The target was a CARD domain-containing protein from Atlantic cod, Gadus morhua, possibly represented here by a single domain. Its site was a mostly helical surface rich in charged side chains, and the binder was a 123-residue nanobody, numbered sequentially along its chain. All structures and binding outcomes described here came from computation, not measurement.

Target sequence: MRRERMGVLPLRPLCLWNMAAGAKLRGELRRIRSEFVERVSGPVIKGLVDDLWQQKVFSTEEKDYVIEDQKSKADQARRLIDMVMGKGERASQAMIDSMKKRDEHLCSTLGLMSSLAGVGELLP

Starting nanobody: QVQLVESGGGLVQAGGSLRLSCAASGATIGNIDITWFRQAPGKEREFVAAVFVDVTGPTYLPSVKGRFTISRDNAKNTVYLQMSSLKPEDTAVYYCGGDDPSRPSEDDYFDYWGQGTQVTVSS

In the starting model, the nanobody's CDR1 and CDR3 faced a basic patch formed by the target's Lys24, Arg26 and Arg30. CDR2 reached target Arg30, Arg33, Asp82 and Met85, while the framework lay against Glu61, Glu62, Tyr65, Met83, Gly86 and Lys87. Each variant carried mutations in the nanobody and was compared with its parent, the best design up to that point.

Glycine in place of Asp33, in CDR1, was predicted to impair binding. The aspartate had formed salt bridges with target Arg26 and Arg30, which glycine, lacking a side chain, could not supply. The variant yielded no reliable model of the complex, and the parent was kept.

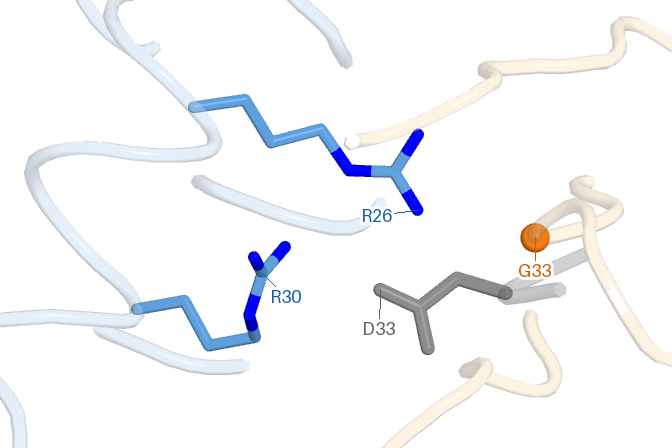
Glycine in place of Asp33 near target Arg26 and Arg30, with the old side chain gray, the new residue orange and target residues blue. Throughout, dashed lines are the polar contacts of just the one model drawn; some don't hold up in repeat predictions, and the text doesn't count them.

With arginine in place of Asp99, in CDR3, computed binding went down sharply. Asp99 had rested against target Arg26 and paired with its charge. The variant could not be placed with confidence, but the reversal probably turned attraction into repulsion. Asp99 stayed.

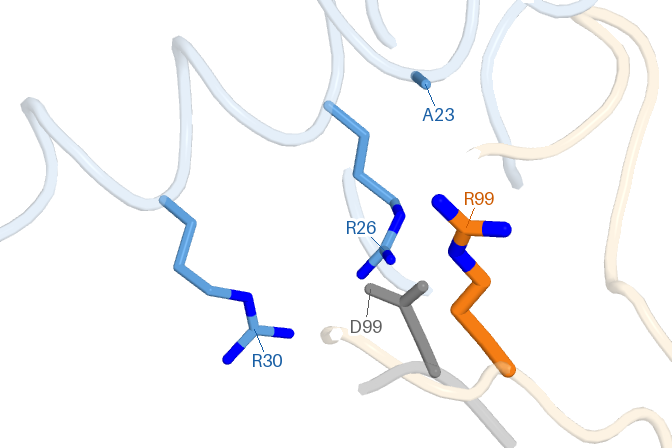
Arginine in place of Asp99, with target Ala23, Arg26 and Arg30.

Phenylalanine in place of Tyr109, also in CDR3, left the ranking about the same. The tyrosine had made no consistent contact with the target. Without the hydroxyl, the ring lay against target Arg90 in a shifted pose, a contact that apparently added little. The mutation was not retained.

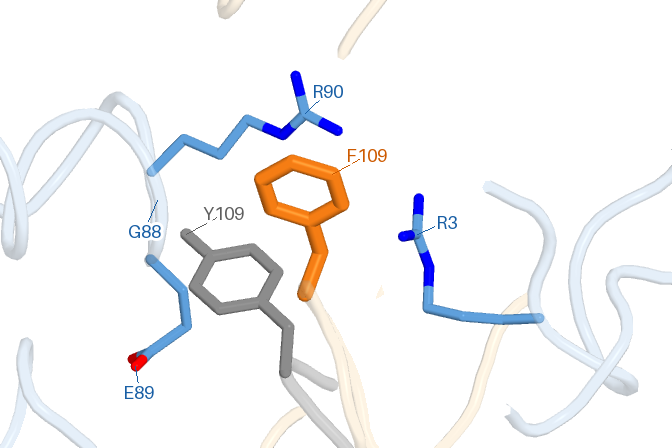
Phenylalanine in place of Tyr109, with target Arg3, Gly88, Glu89 and Arg90 and the parent overlaid on the new pose.

Tyrosine in place of Thr59, in CDR2, was strongly disfavored by the calculation. The threonine had sat against target Asp82, whereas the variant found no dependable binding mode. A large aromatic ring may not have fitted that space, and the parent stood.

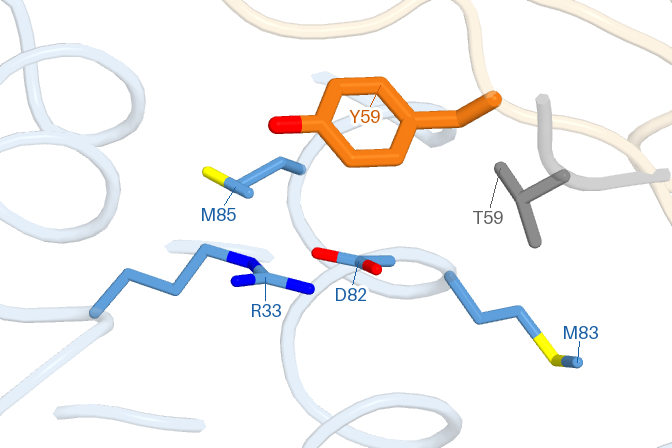
Tyrosine in place of Thr59, with target Arg33, Asp82, Met83 and Met85.

Isoleucine in place of Tyr109 made no appreciable difference to predicted binding. Where tyrosine had lacked a lasting partner, isoleucine grazed target Arg26, Lys87, Gly88 and Glu89. As the pose moved, nanobody Phe110 gained contact with Arg26 and Pro62 lost contact with Met83. These changes may have offset one another, and the variant was set aside.

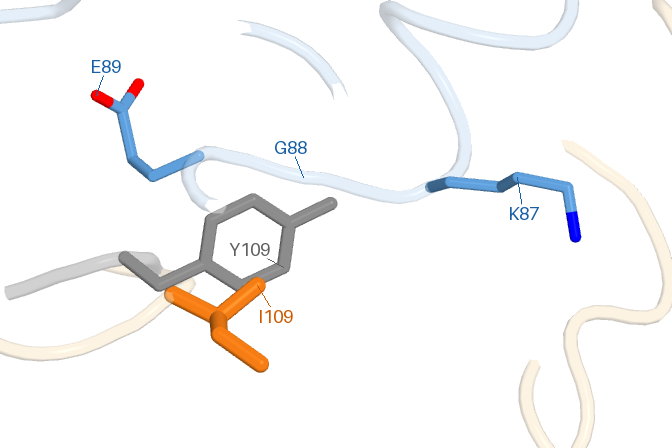
Isoleucine in place of Tyr109, with target Lys87, Gly88 and Glu89 and the parent overlaid on the new pose.

A variant with isoleucine in place of Val55, in CDR2, and glutamate in place of Pro104, in CDR3, ranked higher. Isoleucine leaned on target Arg33 as valine had, with a little more hydrocarbon surface. Glu104 brushed target Ala23, whereas proline had held no regular contact, and added negative charge near the basic patch. The pose shifted, and nanobody Pro62 left Met83. Neither mutation could be credited alone, and both entered the new parent.

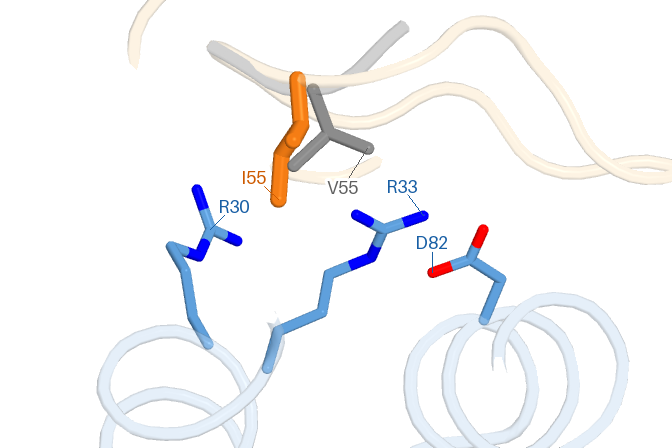
Isoleucine in place of Val55, with target Arg30, Arg33 and Asp82.

Computed binding held roughly level with isoleucine in place of Thr59. The new side chain kept the contact with target Asp82 and reached Met83, while nanobody Glu104 settled against Gly22 in an altered pose. Isoleucine branches at the beta carbon as threonine does, so shape may explain why it was tolerated when tyrosine was not. Threonine was retained.

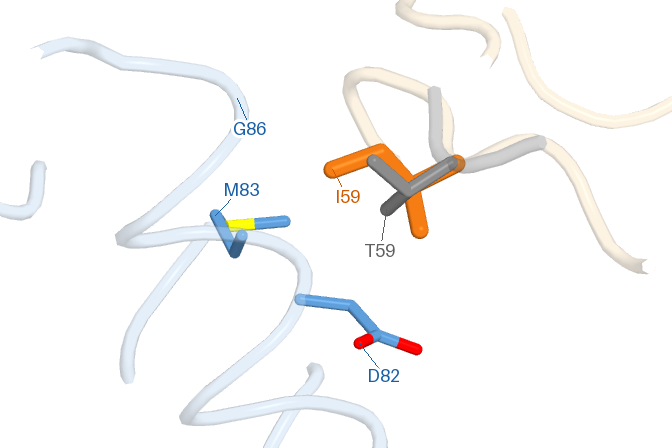
Isoleucine in place of Thr59, with target Asp82, Met83 and Gly86.

Isoleucine in place of Tyr109, tried on the current parent, again ranked about the same. Both side chains only skimmed target Gly88 and Glu89, and nanobody Ser63 lost its hydrogen bond to Glu61. The aromatic ring seemed to contribute little, but the parent was unchanged.

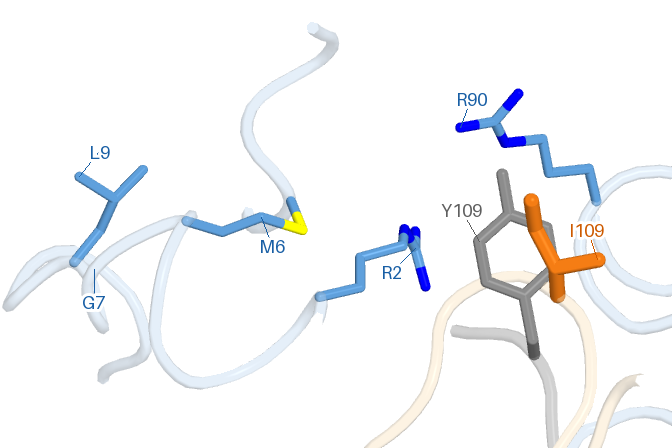
Isoleucine in place of Tyr109, with target Arg2, Met6, Gly7, Leu9 and Arg90.

Glycine in place of Asp100, in CDR3, was predicted to improve binding. Neither residue touched the target consistently, but the pose changed. Nanobody Arg103 came to lie against target Lys24 and formed a salt bridge with Glu89, and nanobody Asp108 made a main-chain hydrogen bond with the Glu89 backbone. Glycine's conformational freedom may have helped the loop settle. This variant became the parent.

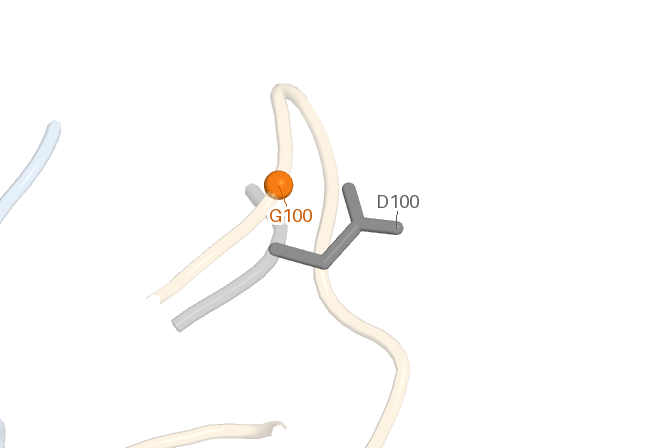
Glycine in place of Asp100, with no target residue close enough to be drawn.

Tyrosine in place of Asp33 ranked far lower. The ring lay against target Arg26 and Arg30 but could not reproduce the aspartate's salt bridges, and a bridge gained between nanobody Asp54 and Arg30 in the shifted pose did not compensate. With the glycine result, this suggested that the position needed negative charge more than bulk. Aspartate was kept.

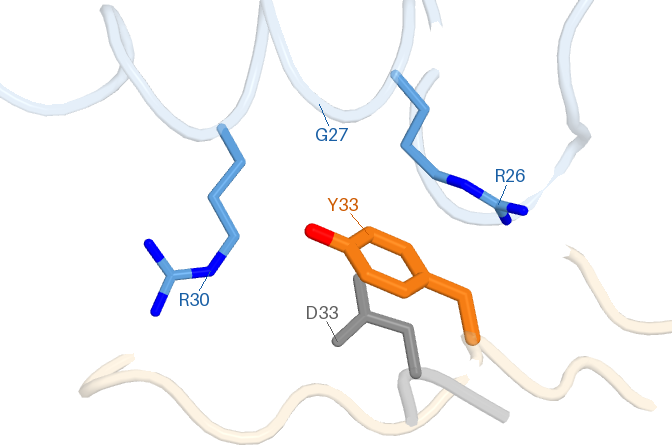
Tyrosine in place of Asp33, with target Arg26, Gly27 and Arg30.

Leucine in place of Arg103 together with proline in place of Phe110, both in CDR3, drove computed binding steeply down. Arg103 had bridged to target Glu89 and lain against the like-charged Lys24, while Phe110 had covered Arg26, Lys87 and Gly88. Neither replacement held a stable contact. In the displaced pose, nanobody Thr35 lost its hydrogen bond to the Gly86 backbone and Phe37 left Lys87, although Pro62 and Lys65 picked up Met83 and Tyr65, respectively. The loss could not be divided between the mutations, and both were dropped.

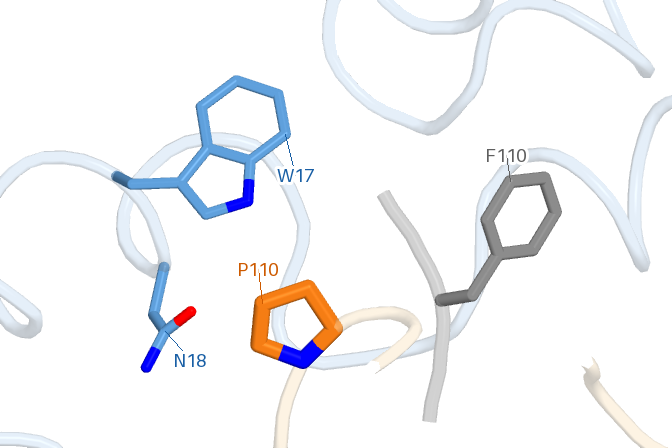
Proline in place of Phe110, with target Trp17 and Asn18 and the parent overlaid on the new pose.

The calculation was largely indifferent to leucine in place of Ser105 combined with asparagine in place of Asp111, both in CDR3. Leucine lightly touched target Lys24, where serine had no persistent partner, and asparagine gave up the aspartate's salt bridge to that lysine. The pose moved, bringing nanobody Lys65 onto Tyr65 and easing like-charge encounters of nanobody Lys65, Asp99 and Arg103 with target Arg79, Glu89 and Lys24, respectively. That relief may have balanced the lost bridge. Neither mutation was carried forward.

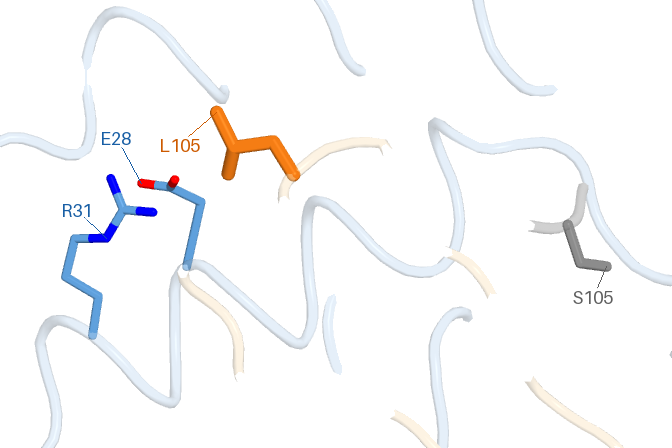
Leucine in place of Ser105, with target Glu28 and Arg31 and the parent overlaid on the new pose.

Aspartate in place of Tyr109 was favored by the calculation. It preserved the main-chain hydrogen bond that tyrosine by then made with target Glu89, nestled against Gly88 and Arg90, and added a hydrogen bond to the Arg90 backbone. Neighboring nanobody Asp108 lost its backbone bonds to Glu89 and Arg90. A short hydrogen-bond acceptor appeared to suit this exposed backbone, where nonpolar replacements had brought nothing in earlier parents. The mutation was adopted.

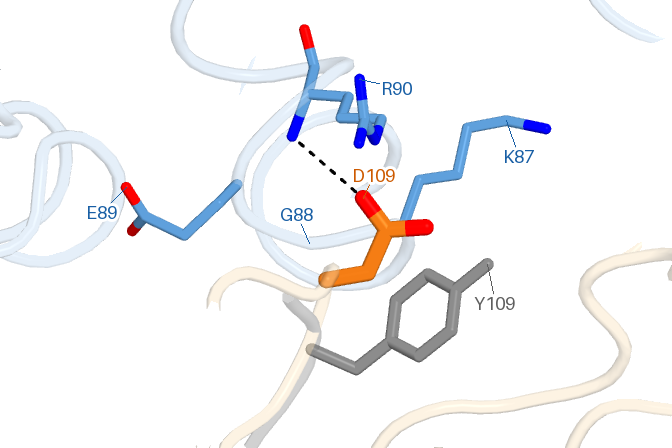
Aspartate in place of Tyr109, with target Lys87, Gly88, Glu89 and Arg90.

On its own, leucine in place of Arg103 was predicted to impair binding. In this parent, the arginine's only notable interaction was its nearness to the like-charged target Lys24. Leucine removed that and just reached target Met6, but nanobody Asp109 lost its packing against Arg90. The contacts did not clearly explain the decline, and arginine remained.

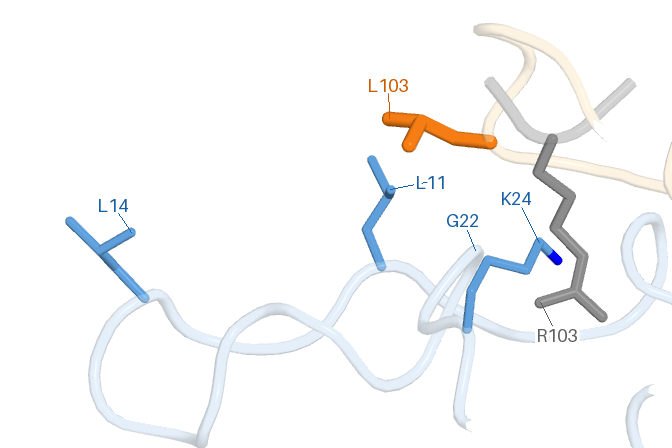
Leucine in place of Arg103, with target Leu11, Leu14, Gly22 and Lys24.

Aspartate in place of Gly100 with proline in place of Glu106, both in CDR3, left computed binding essentially unchanged. Neither original residue had engaged the target steadily. Asp100 now made a hydrogen bond involving backbone with target Lys24, and Pro106 glanced against that lysine. Nanobody Arg103 and Ser105 also gained contacts with Lys24, and Asp99 packed against Arg26 as Phe110 left it. Glycine's earlier advantage therefore seemed to depend on the surrounding loop. The parent was kept.

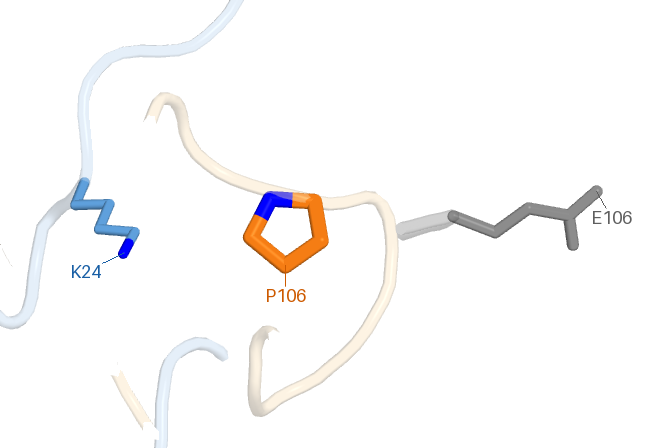
Proline in place of Glu106, with target Lys24 and the parent overlaid on the new pose.

The best design overall carried Ile55, Gly100, Glu104 and Asp109. It ranked far higher than the starting nanobody, and its interface was predicted with confidence.

Final nanobody: QVQLVESGGGLVQAGGSLRLSCAASGATIGNIDITWFRQAPGKEREFVAAVFVDITGPTYLPSVKGRFTISRDNAKNTVYLQMSSLKPEDTAVYYCGGDGPSRESEDDDFDYWGQGTQVTVSS

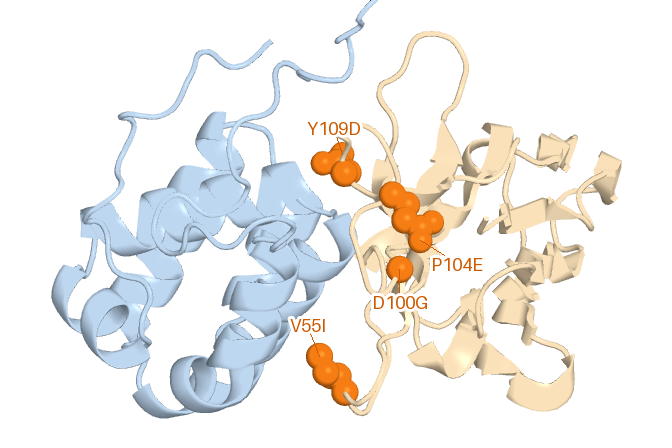
The final complex, with the target pale blue, the nanobody pale orange and side chains that differ from the start as orange spheres.

For this target, the predictions favored acidic side chains facing the basic patch: nanobody Asp33 against Arg26 and Arg30, and Asp99 against Lys24 and Arg26. The bridge from nanobody Asp111 to Lys24 appeared more negotiable. Along target Gly86 to Arg90, the preferred model used hydrogen bonds to the backbone from nanobody Thr35 and Asp109, supported by the rings of Phe37, Phe47, Phe52 and Phe110, most of which were never varied. Beta-branched residues suited nanobody position 59 beside target Asp82, and the favored design paired Ile55 on target Arg33 with Gly100 and Glu104 in CDR3. The calculations argued against removing the charge at nanobody position 33, reversing it at 99, placing a large ring at 59, or replacing Arg103 with leucine, whether alone or with proline at 110.